A nanobody against PTS lactose/cellobiose transporter subunit IIA

The target is PTS lactose/cellobiose transporter subunit IIA from Bacillota, possibly a single domain of it: MSEKVVQSAMAIILHAGDARVACKEALDAIAESDFVRAEEKLKEAQGKITEAHKVQTDAIQGETRGEESEYSLLFAHAQDTLMTIYSEINIAKQMFKIMKAFNARLAALEK

The starting binder is a nanobody, numbered sequentially along its chain: QVQLQESGGGVVGPGGSLRLACAFSGRTSGIYEKAWFRQTPGEERDFVAAIHSGIGLTSYGDFVEGRFTITRDNAKNTVNLQMNFLKPEDTADYYCAAYDRGSGRIAYNYWGQGTQVTVSS

The two are predicted to dock like this:
Amino acid sequence: MSEKVVQSAMAIILHAGDARVACKEALDAIAESDFVRAEEKLKEAQGKITEAHKVQTDAIQGETRGEESEYSLLFAHAQDTLMTIYSEINIAKQMFKIMKAFNARLAALEK
Amino acid sequence: QVQLQESGGGVVGPGGSLRLACAFSGRTSGIYEKAWFRQTPGEERDFVAAIHSGIGLTSYGDFVEGRFTITRDNAKNTVNLQMNFLKPEDTADYYCAAYDRGSGRIAYNYWGQGTQVTVSS
């Protein structure tokens, strides 16, 4: 397994992990009805997952240019990690929309 | 095997637009990522854009600068490249490509035959 593939896999996992941390912070903010902070953290999570995807695509592009590459369980793990965390971010975005709508209705009832 | 067929190339003036399409057929279930590349004679292929087959995340080459948009239509098994504000330097053969995780290599494994885009000055 090439050192370059290993470094790319680790970078993907790092960026995706950072996205997951921001996503969790967004969910915590949603739970506290802090929708300004939640939106900021969702944007941060999206930026980090986009960075992970770019590393993955750059790695595939580099290997295509005639560099030898072999199947890598670590790289496959990194790709699956990216997909899983992106799915979590998408669910969190839907929760944000739902909770904003519910909060507005609850505020109206409390008046 | 996966077969890729490009279409939509042609001749346009500077500032014009073109929409390229890539139709995928055959055994497509292992395709993880789809991409567009371009090539001028005597040069290596340049990366244009990529899209993740399942989740739709996209990446672009630096020279694109927001002028091109890659999209997918999973129902039609196509990937499209909307090209706006075309410049003479965008003149090239455009190739679609696919990365198949099941191939055992980390590389774009399948390539189309190409479609020519010419931006006349």
């Amino acid at each position: 397994m090439s050192e370059k593939v290993v470094q790319s896999a680790m970078a993907i996992i790092l960026h995706a992990g950072d996205a997951r941390v921001a996503c969790k912070e967004a969910l915590d903010a949603i739970a506290e009805s802090d929708f300004v902070r939640a939106e900021e953290k969702l944007k941060e999570a999206q930026g980090k997952i986009t960075e992970a995807h770019k590393v993955q695509t750059d790695a595939i592009q580099g290997e295509t240019r005639g560099e030898e590459s072999e199947y890598s369980l670590l790289f496959a793990h990194a790709q699956d990690t990216l997909m899983t965390i992106y799915s979590e971010i998408n669910i969190a975005k839907q929760m944000f929309k739902i909770m904003k709508a519910f909060n507005a209705r609850l505020a109206a009832l409390e008046k | 095997q996966v077969q890729l067929q490009e279409s939509g190339g042609g001749v346009v003036g500077p500032g014009g637009s073109l929409r390229l399409a890539c139709a995928f057929s055959g055994r497509t279930s292992g395709i993880y990522e789809k991409a567009w590349f371009r090539q001028t004679p005597g040069e290596e292929r340049d990366f244009v854009a990529a899209i993740h087959s399942g989740i739709g995340l996209t990446s672009y080459g630096d020279f694109v600068e927001g002028r091109f948009t890659i999209t997918r239509d999973n129902a039609k098994n196509t990937v499209n490249l909307q090209m706006n504000f075309l410049k003479p330097e965008d003149t090239a053969d455009y190739y679609c490509a696919a990365y198949d995780r099941g191939s055992g290599r980390i590389a774009y494994n399948y390539w189309g035959q190409g479609t020519q885009v010419t931006v006349s000055s």

All structures and binding effects described here are computed predictions, not experimental findings.

The first round changes I to P at position 106, in the binder's CDR3, where isoleucine rests against the target's V5, I60 and F75. On this prediction, the mutation would weaken binding. The variant has no reliable placement on the target. Proline probably covers this hydrophobic patch less well, and it also constrains the backbone.

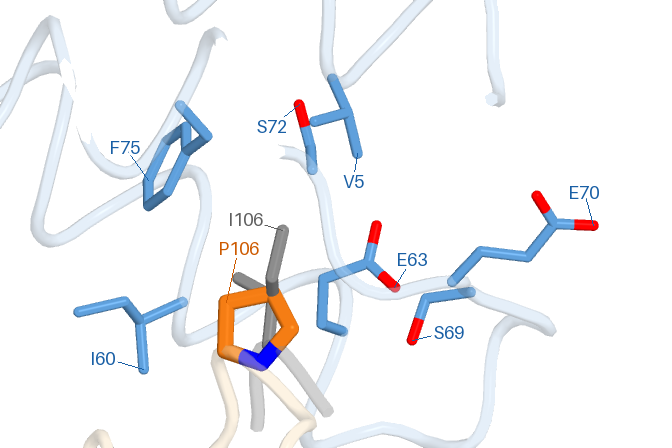
I to P at binder position 106 near target V5, I60 and F75, with the old side chain gray, the new one orange and target residues blue. Dashes in these pictures mark polar contacts in a single prediction; the text follows the consensus of the predictions, so the two can differ.

The second round changes R to M at CDR3 position 101. The arginine touches the target's A76, hydrogen-bonds to Q79 and forms a salt bridge with D80. Seemingly, the variant's predicted affinity is lower than that of the running best. Its binding mode is uncertain, but methionine is long without being charged, so the lost pairing with D80 is a likely cause.

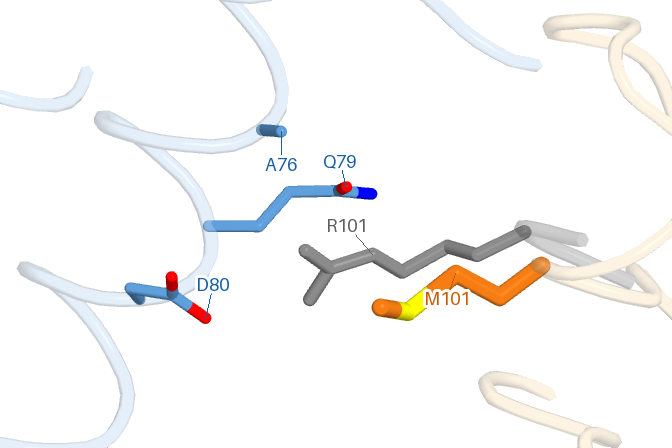
R to M at binder position 101, with target A76, Q79 and D80.

The third round pairs Y to T at position 99 with A to S at position 107, both in CDR3. The tyrosine lies against the target's I60 and hydrogen-bonds to Q79, while the alanine grazes I60 and T64. With these mutations, the binder may well bind less avidly, as modelled. No dependable complex emerges. Threonine may be too short to replace the ring, though this round cannot separate the two changes.

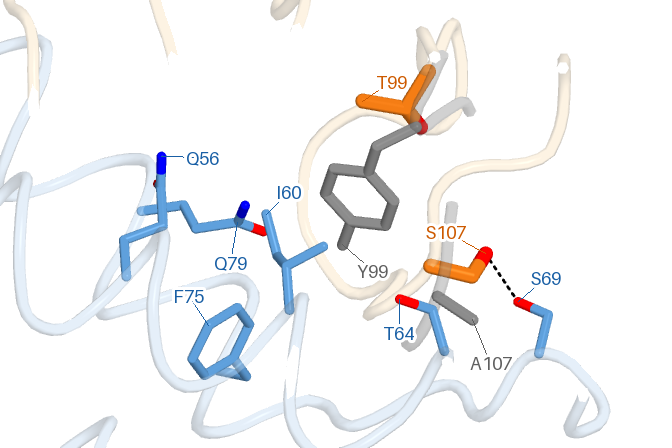
Y to T at binder position 99 and A to S at 107, with target I60, T64 and Q79.

The fourth round combines Y to W at CDR1 position 32 with S to N at CDR2 position 59. The tyrosine contacts the target's Q79 and M83 and hydrogen-bonds to the Q79 backbone; the serine touches and hydrogen-bonds to H53. For this variant, the interface is predicted to bind better. W32 stays against Q79 and M83 but now hydrogen-bonds to Q56. N59 keeps the H53 contacts, adds a hydrogen bond to T57 and touches K54. The greater reach of either side chain could help, and both enter the running best.

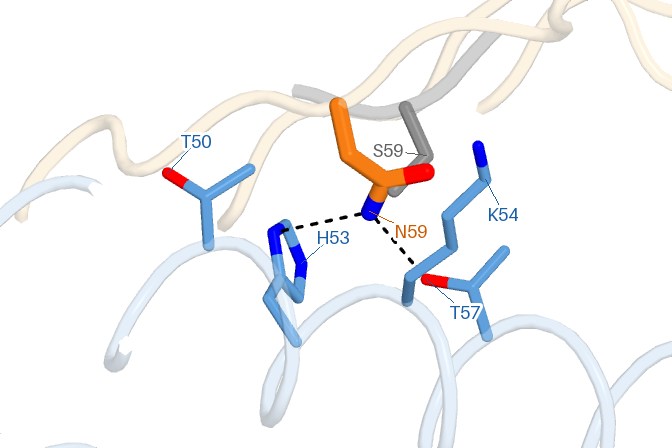
S to N at binder position 59, with target H53, K54 and T57.

The fifth round changes W to T at position 32 and A to Y at CDR2 position 50. The tryptophan engages the target's Q56, Q79 and M83, whereas the alanine only brushes H53 and T57. It would seem that the pair leaves predicted affinity far lower. With no trustworthy structure, the cause could be the loss of a broad ring, the crowding of a small site, or both.

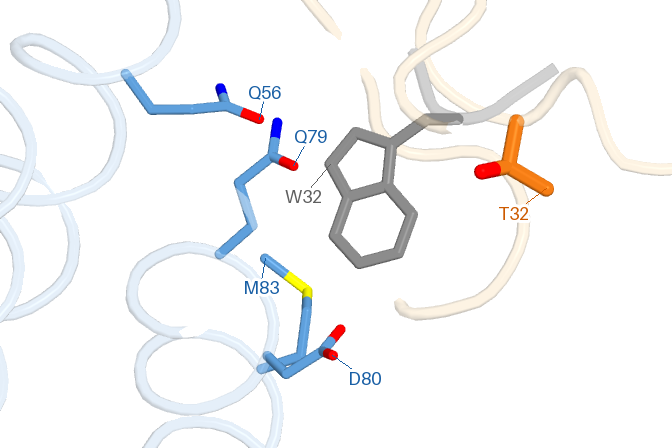
W to T at binder position 32, laid onto the earlier design's pose, with target Q56, Q79 and M83.

The sixth round changes A to P at binder position 107, where alanine lightly touches the target's I60 and E68. On this prediction, binding would be much weaker, and the variant cannot be placed with confidence. Since alanine offers so little contact, the likelier explanation is that proline distorts the CDR3 backbone between I106 and Y108.

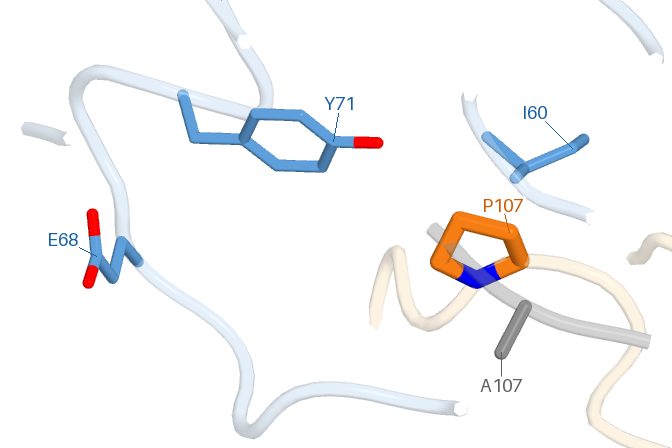
A to P at binder position 107, with target I60, E68 and Y71.

The seventh round combines A to Y at position 50 with N to T at position 59. Both binder residues face the target's H53 and T57, the alanine at the edge of contact and the asparagine through hydrogen bonds. Seemingly, predicted affinity falls far below that of the running best. The complex is again uncertain. Threonine may lack the amide's reach, but Y50, shared with the fifth round, is also a suspect.

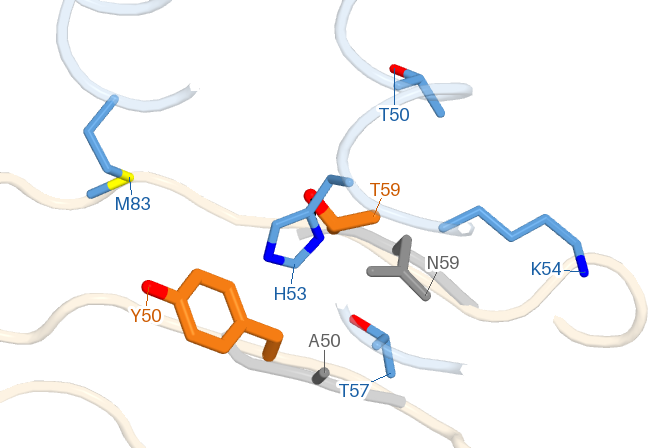
A to Y at binder position 50 and N to T at 59, with target H53, K54 and T57.

The eighth round changes H to N at CDR2 position 52, where histidine leans on the target's M83. With asparagine, the binder may well bind more avidly, according to the prediction. N52 still meets M83, while the binder's I55 gains contact with target S87, and its L57 with target I49 and L82. The smaller residue probably lets CDR2 settle closer to the helices. The mutation joins the running best.

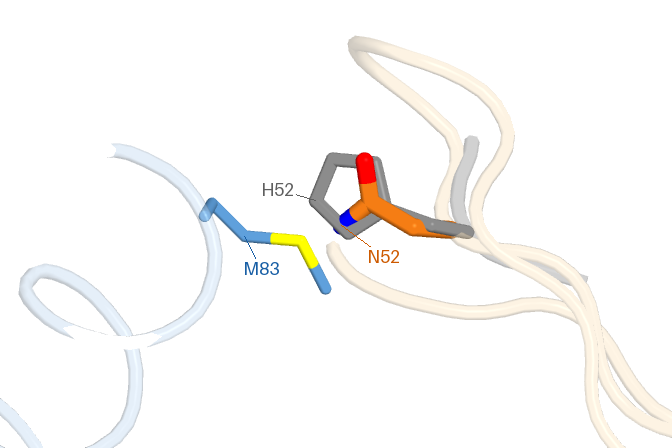
H to N at binder position 52, with target M83.

The ninth round changes Y to F at CDR3 position 108. The tyrosine lies along the target's I60 and Q61, and its backbone hydrogen-bonds to T64. For this variant, the modelled interface binds about the same. Phenylalanine preserves all these contacts, suggesting that the hydroxyl is dispensable. The running best keeps tyrosine.

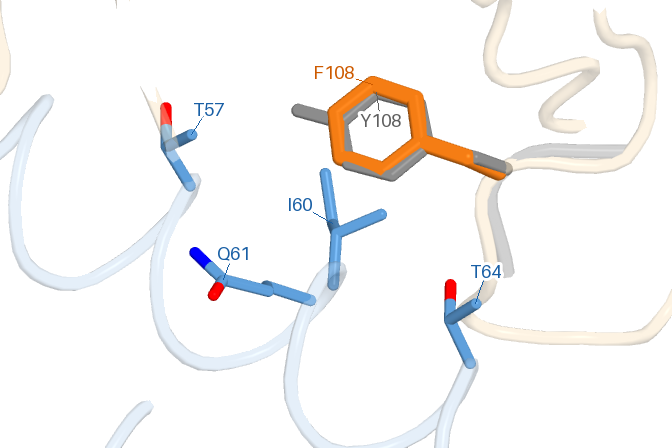
Y to F at binder position 108, with target I60, Q61 and T64.

The tenth round changes R to Y at binder position 101, where arginine bonds to the target's Q79 and D80. It would seem that tyrosine leaves predicted affinity much lower. No convincing arrangement is found. Tyrosine can donate a hydrogen bond but, like methionine, is neutral, which again points to a need for positive charge opposite D80.

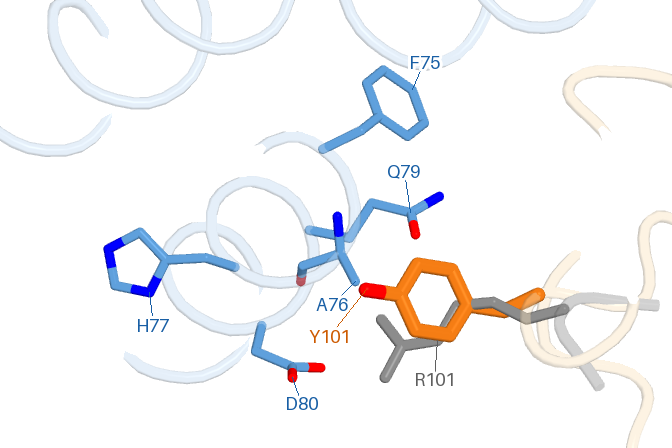
R to Y at binder position 101, laid onto the earlier design's pose, with target Q79 and D80.

The eleventh round changes Y to E at binder position 108, whose ring covers the target's I60 and Q61. On this prediction, glutamate would make binding far weaker. The variant's placement is unresolved. Given that phenylalanine is tolerated, the probable cost is exchanging an aromatic surface for a charge beside the nonpolar I60.

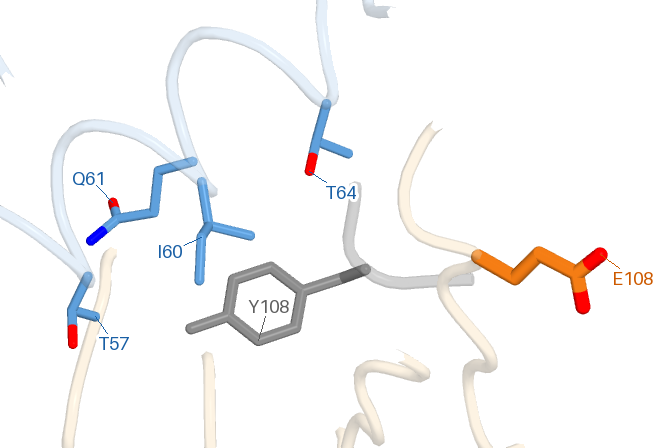
Y to E at binder position 108, laid onto the earlier design's pose, with target I60, Q61 and T64.

The twelfth round tests A to S at binder position 107 alone; in the running best, this alanine touches the target's T64. Seemingly, predicted affinity is about unchanged. Serine skims target I60 and E63, and the binder's Y99 loses its hydrogen bond to Q79 at no evident cost. A small residue other than proline appears acceptable, making T99 the likelier cause of the third round's result. Alanine stays.

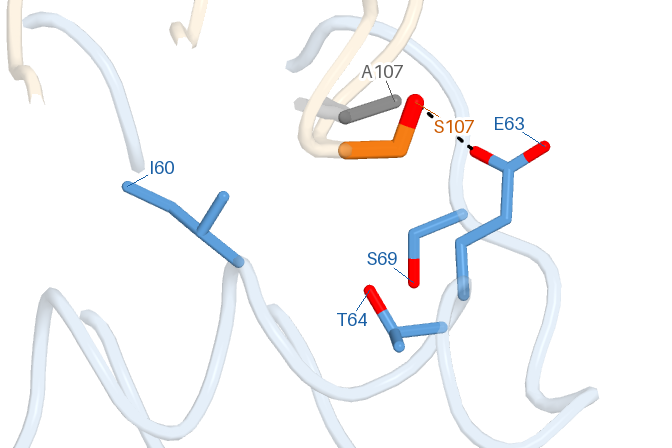
A to S at binder position 107, with target I60, E63 and T64.

The thirteenth round changes Y to W at binder position 99, where tyrosine contacts the target's I60 and hydrogen-bonds to Q79. With tryptophan, the binder may well bind far less avidly, as computed. W99 touches both residues but makes no hydrogen bond. Elsewhere, the binder's W32 loses its bond to target Q56, N52 leaves M83, and I55 leaves S87. The larger ring probably pushes the other loops out of position.

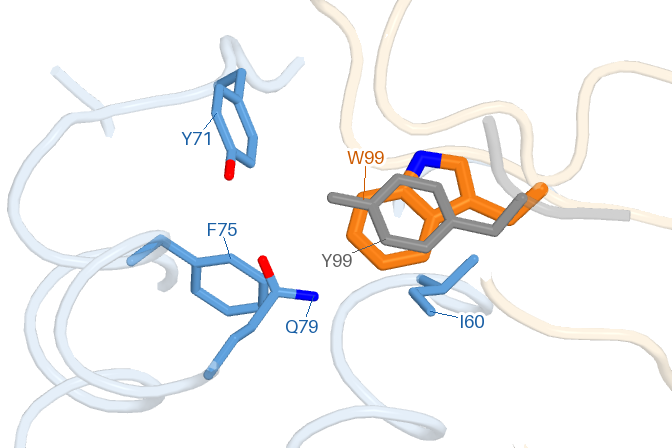
Y to W at binder position 99, with target I60, F75 and Q79.

The fourteenth round changes R to K at CDR3 position 105, where arginine hydrogen-bonds to the target's S69. For this variant, the interface is predicted to bind essentially no differently. Lysine forms salt bridges with target E68 and E70. The binder's I106 trades contact with E63 for contact and a backbone hydrogen bond with S69, while Y108 loses its backbone bond to T64. Gains and losses may cancel, and arginine is retained.

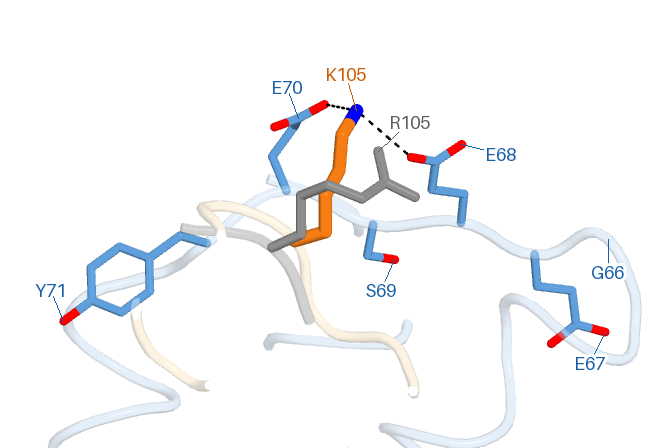
R to K at binder position 105, with target E68, S69 and E70.

The fifteenth round combines N to S at binder position 59 with Y to F at position 108. The asparagine engages the target's H53, K54 and T57, and the tyrosine I60, Q61 and T64. It would seem that the pair lowers predicted affinity. S59 reaches only H53, F108 lacks the backbone bond to T64, and the binder's I106 leaves E63. Because F108 alone makes little difference, losing the asparagine is the likelier cause.

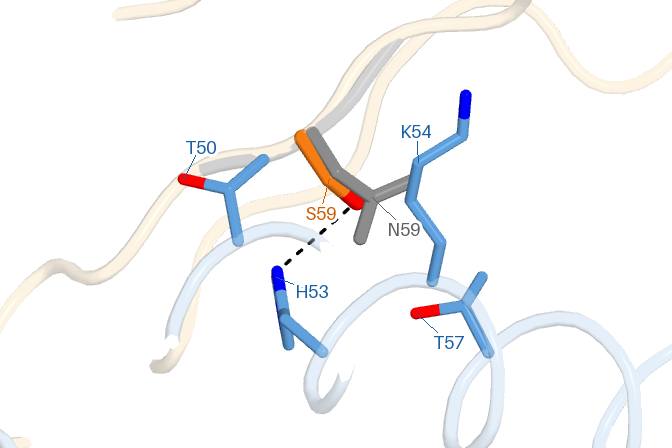
N to S at binder position 59, with target H53, K54 and T57.

The sixteenth round changes I to L at CDR2 position 55, where isoleucine sits against the target's M83, Y86 and S87. On this prediction, leucine would make binding stronger. It touches the same residues, so the contacts do not explain the gain, although its different branching may fit the helix better. Leucine is carried into the running best.

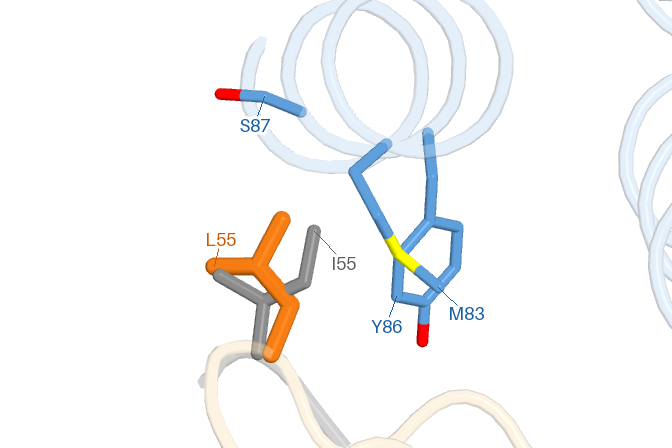
I to L at binder position 55, with target M83, Y86 and S87.

The seventeenth round tests A to Y at binder position 50 alone, where alanine scarcely reaches the target's H53 and T57. Seemingly, predicted affinity is far below that of the running best. Tyrosine touches and hydrogen-bonds to both residues, but the binder's E33 loses its bond to T57, and L57 withdraws from target I49 and L82. The ring probably wedges the surfaces apart despite its own new bonds. It could also account for the fifth and seventh rounds, leaving the effects of T32 and T59 unknown.

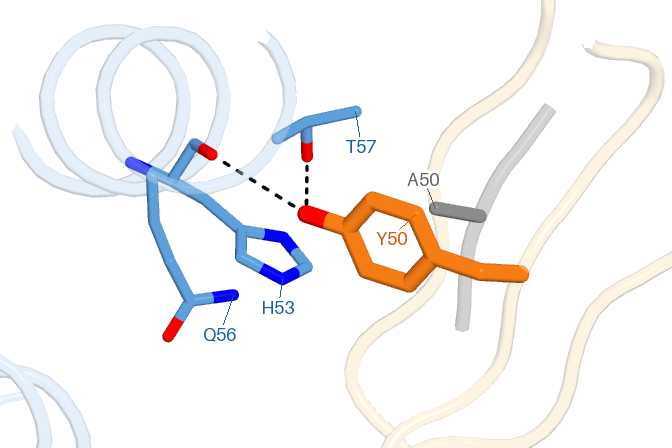
A to Y at binder position 50, with target H53, Q56 and T57.

The best design overall comes from the sixteenth round and carries Y to W at position 32, H to N at 52, I to L at 55 and S to N at 59. Its interface is confidently modelled, and it is predicted to bind far better than the starting nanobody.

Its sequence is: QVQLQESGGGVVGPGGSLRLACAFSGRTSGIWEKAWFRQTPGEERDFVAAINSGLGLTNYGDFVEGRFTITRDNAKNTVNLQMNFLKPEDTADYYCAAYDRGSGRIAYNYWGQGTQVTVSS

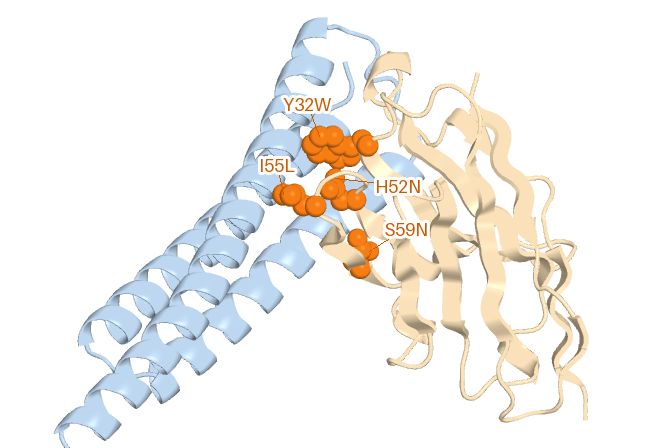
The final complex, with the target pale blue, the binder pale orange and side chains that differ from the start as orange spheres.

Against this target, the predictions favor close nonpolar cover of a mostly helical surface. Around target M83 and Y86, that means leucines at binder positions 55 and 57, a compact asparagine at 52 and an aromatic residue at 32, where tryptophan is never tested alone. Around target I60, it means isoleucine at 106, tyrosine at 99 and either tyrosine or phenylalanine at 108. The favored polar partners are arginine at binder position 101 for target D80 and asparagine at 59 for H53 and T57. Untested binder residues complete the modelled interface: E33 hydrogen-bonds to target H53, Q56 and T57, F37 and F47 rest on Q61, and D62 pairs with K54.

The predictions also favor small residues at binder positions 50 and 107, while 105 accepts either arginine or lysine. They disfavor proline at 106 or 107, neutral replacements at 101, glutamate at 108, tyrosine at 50, and tryptophan or probably threonine at 99. Added bulk appears useful only where it leaves the neighbouring contacts in place.